# Fitting a nanobody to the helical face of a hemerythrin domain

The surface this nanobody covers is made of helices, with leucine, methionine, alanine and aromatic side chains lying among charged ones. It belongs to a hemerythrin HHE cation binding domain-containing protein from Eubacteriales.

Target sequence: MRNLDLLRRQHDEILAIIGDIEGLIRKNDPAKTAPEMALAVNTLSGKLKMHLLSEDQHLYPALMDSSDPALKSTASDFYAEMGHLAETFAKFVQDYNVPAKILRDTGKFAADSKKVFDAVKNRISRESSRLYPLAEG

Starting nanobody: DVQLVESGGGVVQPGGSLRLSCVASGYLVSLLRVGWYRQAPGKEREKVAHIDRYGITEYADSAKGRFTISRDESKNTVYLQMNSLRPEDTAAYYCRAFSLPLFALYWGQGTLVTVSS

Co-folded model of the target and the binder:
Amino acid sequence: MRNLDLLRRQHDEILAIIGDIEGLIRKNDPAKTAPEMALAVNTLSGKLKMHLLSEDQHLYPALMDSSDPALKSTASDFYAEMGHLAETFAKFVQDYNVPAKILRDTGKFAADSKKVFDAVKNRISRESSRLYPLAEG
Amino acid sequence: DVQLVESGGGVVQPGGSLRLSCVASGYLVSLLRVGWYRQAPGKEREKVAHIDRYGITEYADSAKGRFTISRDESKNTVYLQMNSLRPEDTAAYYCRAFSLPLFALYWGQGTLVTVSS
């Protein structure tokens, strides 16, 4: 079985949890929703971590060893960006992984969530449209 | 537990050089994404350079051409070679590591660099 089917399924899982958190934010009732939002942040953390590990262990080694310089260059750019995204997301989780941290500044939580989730969505889209076809092709 | 200890800071004249060291323990440095950050008095901490598992390096515009990040796996150490130092490079320099399997960030204690006549 090609590892890319697993990676695409992980994308769907990540996007679903992001949607759940965004829906909770839209309720605009953080005193009531903060426990569920914190749980969802931790669940997202686990799913994103496993996805990035899957790519790091099974996708990138083959691409980075490619004799095709254009493929290797594209993979290197994606890998560097993955590192930045992973660090940004790990900090986001550290900042908001319990209800009290979310409640400290709910406006900031919503703003930080938008930035991080937009970045993750954009990354998933580019993996599907650019990176994965190169690994298949 | 991952720990980072920086060293190599000091006082140097403009145009001089310093090599900072970041010794990692509790984890193989070759499996970390490691970066150098700096914070000048009254300013926000800013990225200087990074090196990842594949040895891919990145530099802030202020560091390009003057600073080199490198890794010595046998000593479990990451270096920042700083050449052509300027007074605006004066700052506390911090080593930061990210472990993907641990999904966690780690900071060193910092080392002071002063560039002055």
């Amino acid at each position: 079985m090609r590892n890319l089917d697993l990676l695409r399924r992980q994308h769907d899982e990540i996007l679903a949890i992001i949607g759940d958190i965004e829906g909770l934010i839209r309720k605009n009732d953080p005193a009531k929703t903060a426990p569920e939002m914190a749980l969802a942040v931790n669940t997202l953390s686990g799913k994103l971590k496993m996805h990035l590990l899957s790519e790091d262990q099974h996708l990138y080694p083959a691409l980075m060893d490619s004799s095709d310089p254009a493929l290797k260059s594209t993979a290197s750019d994606f890998y560097a960006e993955m590192g930045h995204l992973a660090e940004t997301f790990a900090k986001f989780v550290q900042d908001y992984n319990v209800p009290a941290k979310i409640l400290r500044d709910t406006g900031k939580f919503a703003a930080d969530s938008k930035k991080v989730f937009d970045a993750v969505k954009n990354r998933i889209s580019r993996e599907s449209s650019r990176l994965y076809p190169l690994a298949e092709g | 537990d991952v720990q980072l200890v920086e060293s190599g800071g000091g006082v140097v004249q403009p145009g001089g050089s310093l090599r900072l060291s970041c010794v990692a323990s509790g984890y193989l440095v070759s499996l970390l994404r490691v970066g150098w950050y700096r914070q000048a008095p009254g300013k926000e901490r800013e990225k200087v350079a990074h090196i990842d598992r594949y040895g891919i390096t990145e530099y802030a515009d202020s560091a390009k051409g003057r600073f080199t990040i490198s890794r010595d796996e046998s000593k479990n150490t990451v270096y920042l070679q700083m050449n052509s130092l300027r007074p605006e490079d004066t700052a506390a320099y911090y080593c930061r590591a990210f472990s993907l399997p641990l999904f966690a960030l780690y900071w060193g204690q910092g080392t002071l660099v002063t560039v002055s006549s």

All structures and binding effects here are model predictions, so experiments might show otherwise. Numbering is sequential along each chain and follows no antibody scheme.

At the start, the binder's CDR1 loop reaches target Gly83, His84 and Glu87. CDR2 covers target Asp56, Met64, Ser76 and Tyr79, while CDR3 spans from target Lys49 and Leu53 across to Ala86 through Lys91. Each mutant is compared with the parent, the best design so far, and its substitutions are kept only if predicted binding improves.

## CDR2 and the middle of CDR3

The binder is first modified by tyrosine 54 to isoleucine and phenylalanine 98 to glutamate, and its predicted affinity falls sharply. In the parent, Tyr54 rests against target Met64 and Tyr79, and Phe98 against target Ala86 and Glu87. The mutant cannot be placed reliably. A carboxylate beside target Glu87 may be repelled, but the two substitutions cannot be judged separately.

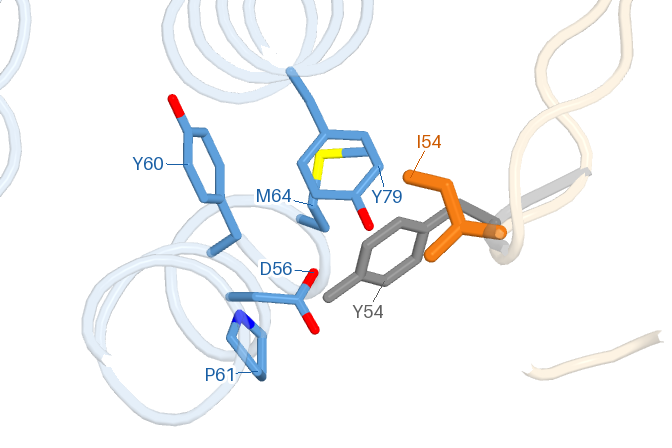
Tyrosine 54 to isoleucine, laid onto the parent's pose, with the old side chain gray, the new one orange and target residues, including Met64 and Tyr79, blue. Throughout, dashed lines are the polar contacts of just the one model drawn; only those that persist from model to model count as bonds in the text.

The mutant with arginine 53 to lysine and phenylalanine 98 to leucine should bind far less tightly than the parent. Binder Arg53 forms a salt bridge with target Asp56 and a hydrogen bond to its backbone. Lysine keeps the charge and leucine stays hydrophobic, yet no dependable binding arrangement emerges, suggesting that shape matters at one or both positions.

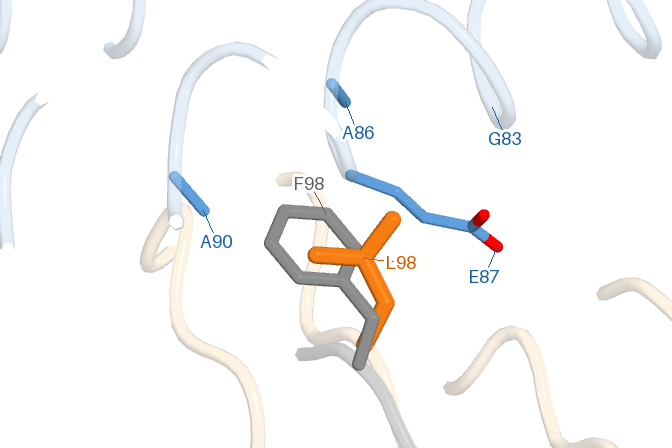
Phenylalanine 98 to leucine, with target Gly83, Ala86, Glu87 and Ala90.

Aspartate 52 to leucine is predicted to preserve affinity. The leucine keeps the contact with target Tyr79 and adds Ala80, and neighboring CDR2 residues gain packing. However, binder Arg33 loses its hydrogen bond and packing with target His84. The changes may cancel, and the parent keeps Asp52.

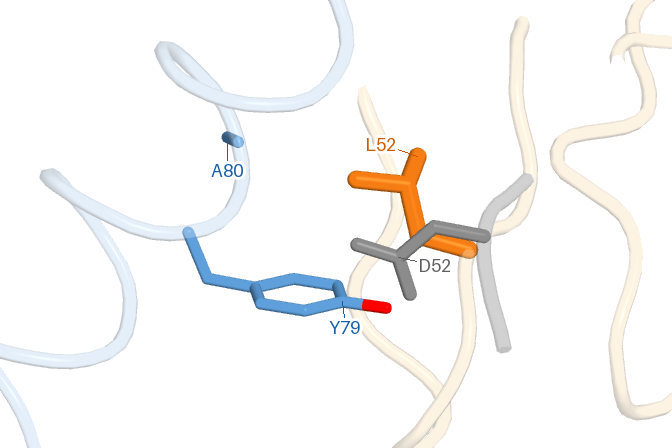
Aspartate 52 to leucine, beside target Tyr79 and Ala80.

With tyrosine 54 to arginine and proline 101 to glutamate, modelled affinity rises. Binder Arg54 lies against target Met64 and Tyr79 as the tyrosine did, a reminder that arginine offers packing surface as well as charge. Binder Glu101 retains the backbone hydrogen bond to target Lys49 and the contact with Leu53, though it approaches the like charge of target Asp56. These contacts do not explain the gain. Both substitutions enter the parent.

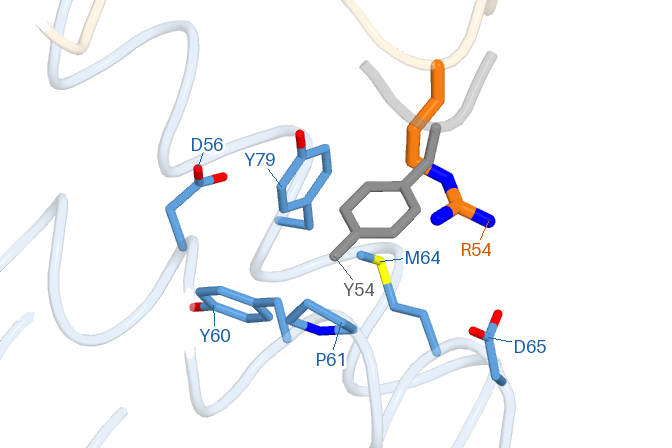
Tyrosine 54 to arginine, with target Pro61, Met64, Asp65 and Tyr79.

Arginine 53 to threonine together with glutamate 101 to aspartate should weaken binding. Binder Thr53 only grazes target Tyr79, giving up arginine's hydrogen bond to it and the salt bridge with target Asp56. The shorter Asp101 keeps its backbone bond to target Lys49 but leaves target Leu53. Either loss could contribute.

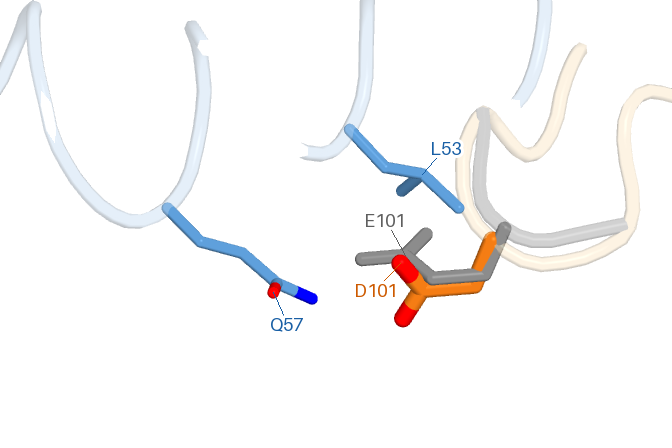
Glutamate 101 to aspartate, near target Leu53 and Gln57.

## The helix around target Glu87

The combination of glycine 55 to leucine, leucine 102 to threonine and leucine 105 to phenylalanine is predicted to enhance affinity. Before and after, binder position 55 has no lasting target contact and position 102 only brushes target Lys49. Where Leu105 touched target Lys91, Phe105 covers Glu87, Ala90 and Lys91, and binder Phe103 also gains target Leu52. The broader ring is a plausible cause, though it is not tested alone. All three substitutions carry forward.

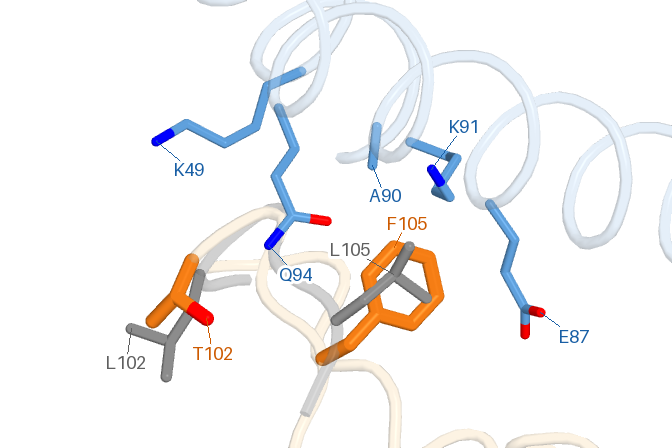
Leucine 105 to phenylalanine and leucine 102 to threonine, with target Lys49, Glu87, Ala90 and Lys91.

When the binder takes phenylalanine 103 to glutamate and phenylalanine 105 to valine, computed affinity drops steeply. The parent's Phe103 sits against target Lys49, Leu52, Phe89 and Ala90, and its Phe105 covers the adjoining patch. The mutant has no trustworthy placement. Putting a charge on a largely nonpolar surface while shrinking the nearby side chain probably undoes much of this packing.

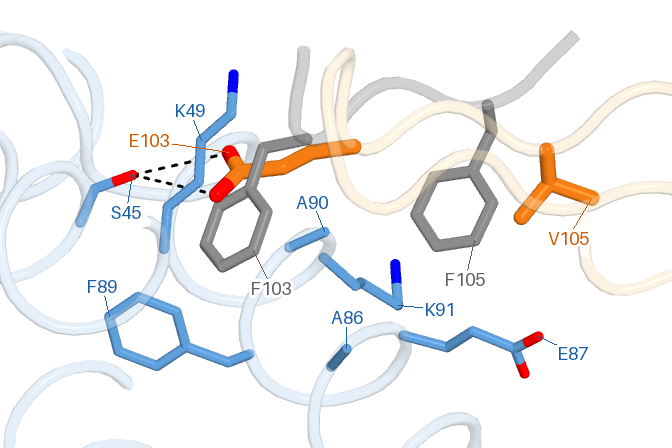
Phenylalanine 103 to glutamate and phenylalanine 105 to valine, with target Lys49, Phe89, Ala90 and Lys91.

A mutant carrying arginine 33 to proline, arginine 96 to glycine and glutamate 101 to glycine should bind much more weakly. In the parent, both arginines pair with target Glu87, and Glu101 touches target Lys49 and Leu53. The new contacts are too uncertain to read. Losing both salt bridges may matter, and so may loop shape, since proline restricts a backbone and glycine loosens it.

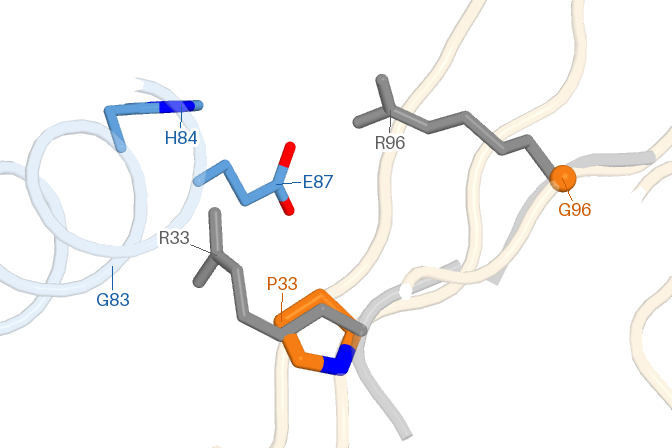
Arginine 33 to proline and arginine 96 to glycine, laid onto the parent's pose beside target Gly83, His84 and Glu87.

Phenylalanine 98 to leucine, on its own, is predicted to lower affinity greatly. Leucine still meets target Ala86 and Glu87 but no longer reaches Ala90. Despite some new contacts elsewhere, binder Leu100 comes away from target Leu52 and Asp56, and binder Arg33 loses its hydrogen bond to target His84. The flat ring apparently fits over the small alanines and helps seat the surrounding loops.

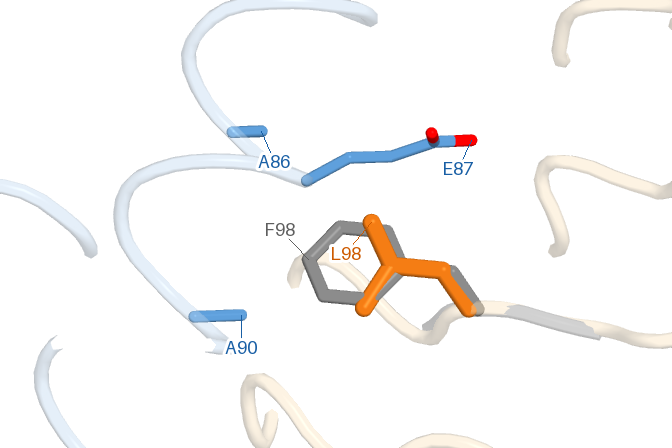
Phenylalanine 98 to leucine, against target Ala86, Glu87 and Ala90.

## Contacts across the three loops

After arginine 53 to lysine, arginine 54 to valine and glutamate 58 to leucine, predicted affinity falls. Binder Lys53 maintains the salt bridge with target Asp56. Binder Val54 still touches target Met64 and Tyr79, but lacks the salt bridge to target Asp65 that Arg54 makes in this parent. Target His84 loses its hydrogen bonds from binder positions 58 and 33. The missing polar contacts are a likely cost.

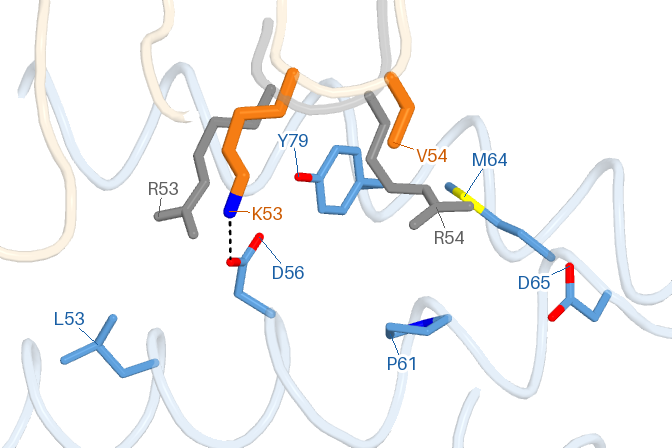
Arginine 54 to valine and arginine 53 to lysine, with target Asp56, Met64, Asp65 and Tyr79.

Aspartate 52 to asparagine, phenylalanine 103 to leucine and alanine 104 to leucine should together loosen binding. Binder Asn52 sits more closely against target Tyr79 than aspartate did, and Leu104 just reaches target Gln94. But binder Leu103 keeps only target Lys49, losing Leu52, Phe89 and Ala90. Uncovering that hydrophobic patch probably outweighs the small gains.

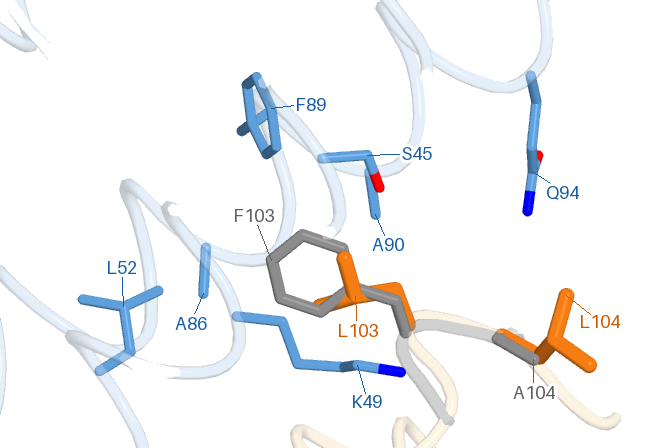
Phenylalanine 103 to leucine and alanine 104 to leucine, with target Lys49, Leu52, Phe89, Ala90 and Gln94.

Arginine 33 to asparagine is modelled as strongly affinity-lowering. The arginine touches target Gly83, hydrogen-bonds to His84 and forms a salt bridge with Glu87. Asparagine offers only a hydrogen bond to Glu87, and binder Phe103 slips off target Leu52. These contacts alone do not establish why the penalty is so large.

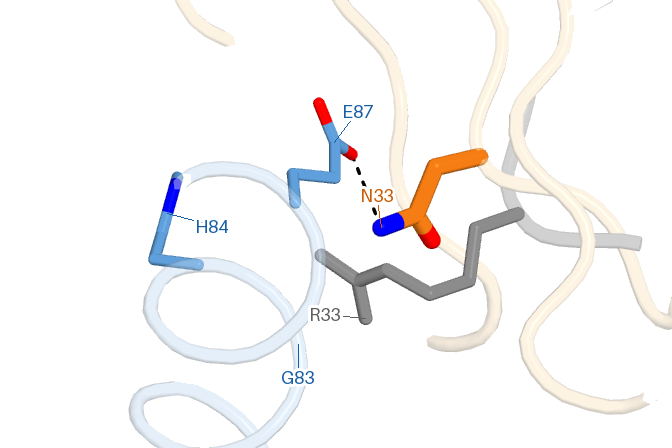
Arginine 33 to asparagine, facing target Gly83, His84 and Glu87.

The binder is next modified by glutamate 101 to lysine, and its expected affinity holds steady. The backbone hydrogen bond to target Lys49 survives, packing against target Leu53 is lost, and binder Arg53 regains a hydrogen bond to target Tyr79. A contact made through the backbone may explain why charge reversal is tolerated. The parent keeps Glu101.

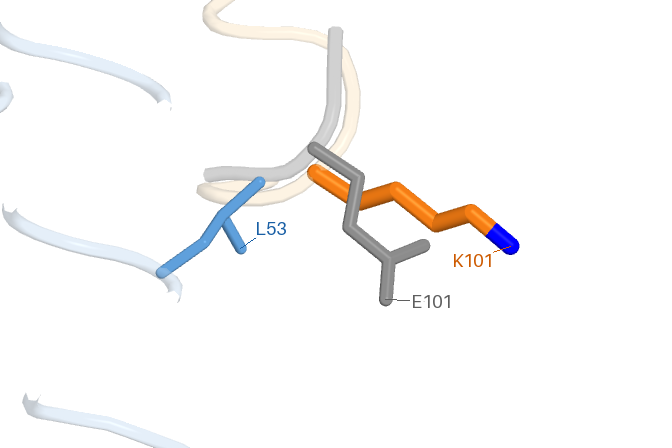
Glutamate 101 to lysine, beside target Leu53.

The mutant with arginine 53 to aspartate, phenylalanine 98 to glycine and leucine 100 to phenylalanine should bind far less tightly. It yields no reliable complex, but the parent suggests possible reasons. Binder Asp53 would face the like charge of target Asp56, Gly98 removes the ring over target Ala86 and Ala90, and Phe100 may crowd the space leucine fills beside target Leu52, Leu53 and Asp56.

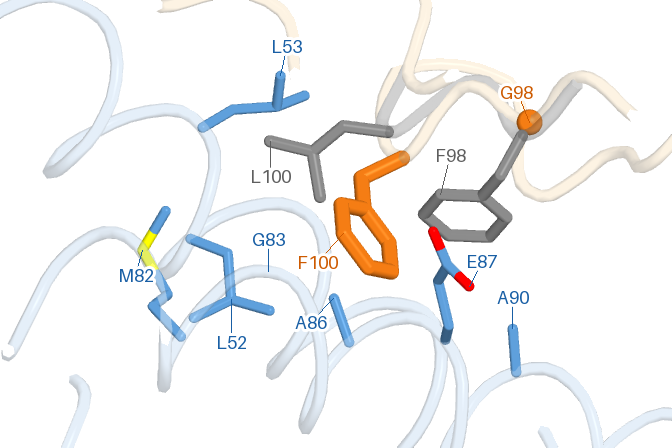
Leucine 100 to phenylalanine and phenylalanine 98 to glycine, laid onto the parent's pose with target Leu52, Leu53, Ala86, Glu87 and Ala90.

## From target Ser76 to Lys91

Isoleucine 56 to glutamine is predicted to enhance affinity. The isoleucine only skims target Met64, Ser76 and Tyr79, whereas glutamine settles against Ser76 and hydrogen-bonds to its backbone. A longer side chain with an amide tip seems to turn a loose contact into a specific one. This mutant becomes the parent.

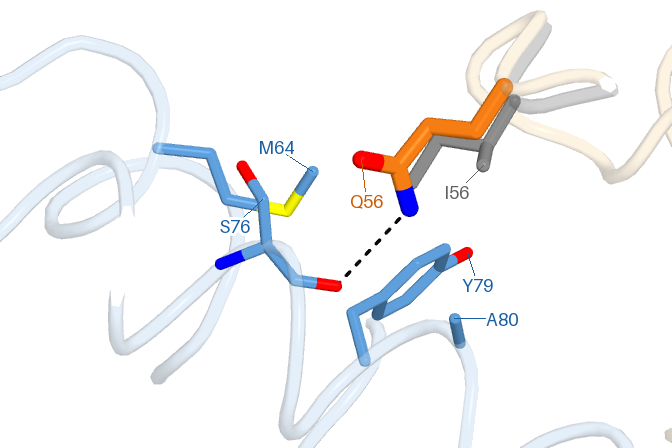
Isoleucine 56 to glutamine, with target Met64, Ser76, Tyr79 and Ala80.

With arginine 33 to glycine, computed affinity stays about level. All of this position's contacts with target Gly83, His84 and Glu87 disappear, so they seem dispensable in this parent, perhaps because binder Arg96 still pairs with Glu87. The earlier penalty may therefore reflect something about asparagine itself, or the different parent. Glycine is not adopted.

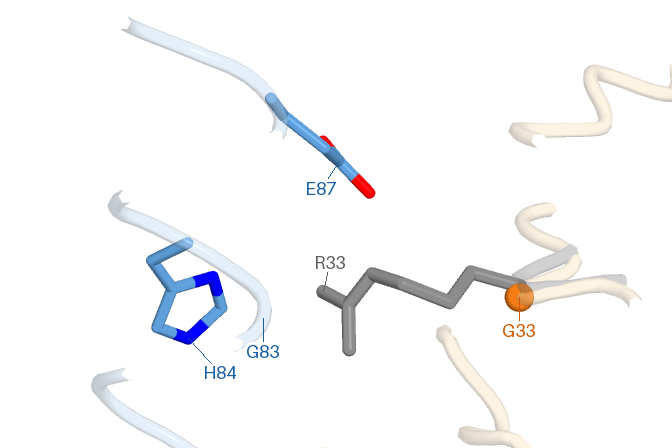
Arginine 33 to glycine, with target Gly83, His84 and Glu87.

The arginine 33 to leucine mutant should bind about as well as the parent. Leucine keeps only the contact with target Gly83. Binder His50 gains a hydrogen bond to target Glu87, possibly compensating, while binder Phe105 loses target Lys91. Again the salt bridge from position 33 appears optional, and the parent is unchanged.

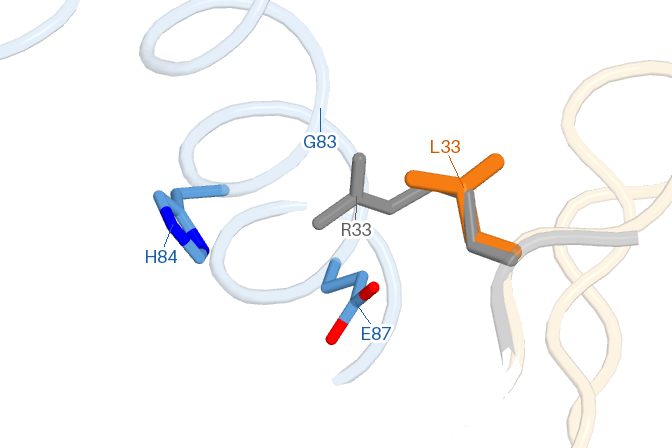
Arginine 33 to leucine, near target Gly83, His84 and Glu87.

Combining arginine 54 to glycine, phenylalanine 98 to leucine and phenylalanine 105 to tyrosine is predicted to lower affinity severely. The mutant's position on the target is uncertain. Glycine removes the side chain that meets target Pro61, Met64, Asp65 and Tyr79, and tyrosine adds a hydroxyl to the ring over target Glu87, Ala90 and Lys91. Binder Leu98 is very costly alone and could account for the result, so little follows about the other two.

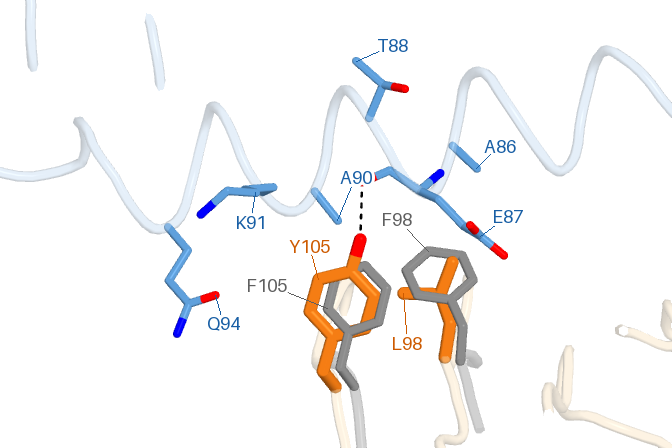
Phenylalanine 98 to leucine and phenylalanine 105 to tyrosine, with target Ala86, Glu87, Ala90 and Lys91.

## The whole interface

The best design carries tyrosine 54 to arginine, glycine 55 to leucine, isoleucine 56 to glutamine, proline 101 to glutamate, leucine 102 to threonine and leucine 105 to phenylalanine. It is predicted to bind far better than the starting nanobody, and its interface is modelled with confidence.

Final nanobody: DVQLVESGGGVVQPGGSLRLSCVASGYLVSLLRVGWYRQAPGKEREKVAHIDRRLQTEYADSAKGRFTISRDESKNTVYLQMNSLRPEDTAAYYCRAFSLETFAFYWGQGTLVTVSS

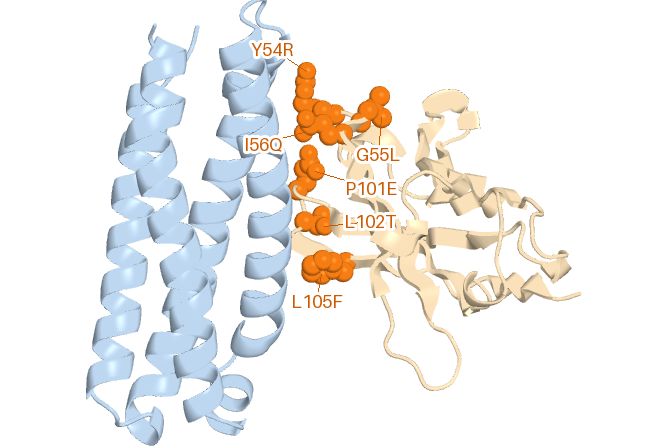
The final complex, with the target pale blue, the binder pale orange and side chains that differ from the start as orange spheres.

The predictions favor aromatic CDR3 side chains around target Ala86, Phe89 and Ala90. The evidence is clearest for binder Phe98, where even leucine is a poor replacement, while support for Phe103 and Phe105 comes from combined substitutions. Binder Leu100 extends this packing to target Leu52 and Leu53, and binder Arg96 pairs with target Glu87.

In CDR2, the predictions favor long polar side chains. Binder Gln56, bonded to the backbone of target Ser76, helps on its own. Less directly supported are binder Arg53, Arg54 and Glu58, opposite target Asp56, Asp65 and His84 respectively.

There is more freedom at binder position 52, which accepts leucine, at 101, which accepts either charge, and at 33, which accepts glycine or leucine although asparagine fares badly. The changes to avoid, on these predictions, are shrinking the CDR3 rings, replacing them with acids, and removing the positive charges that face the target's aspartates.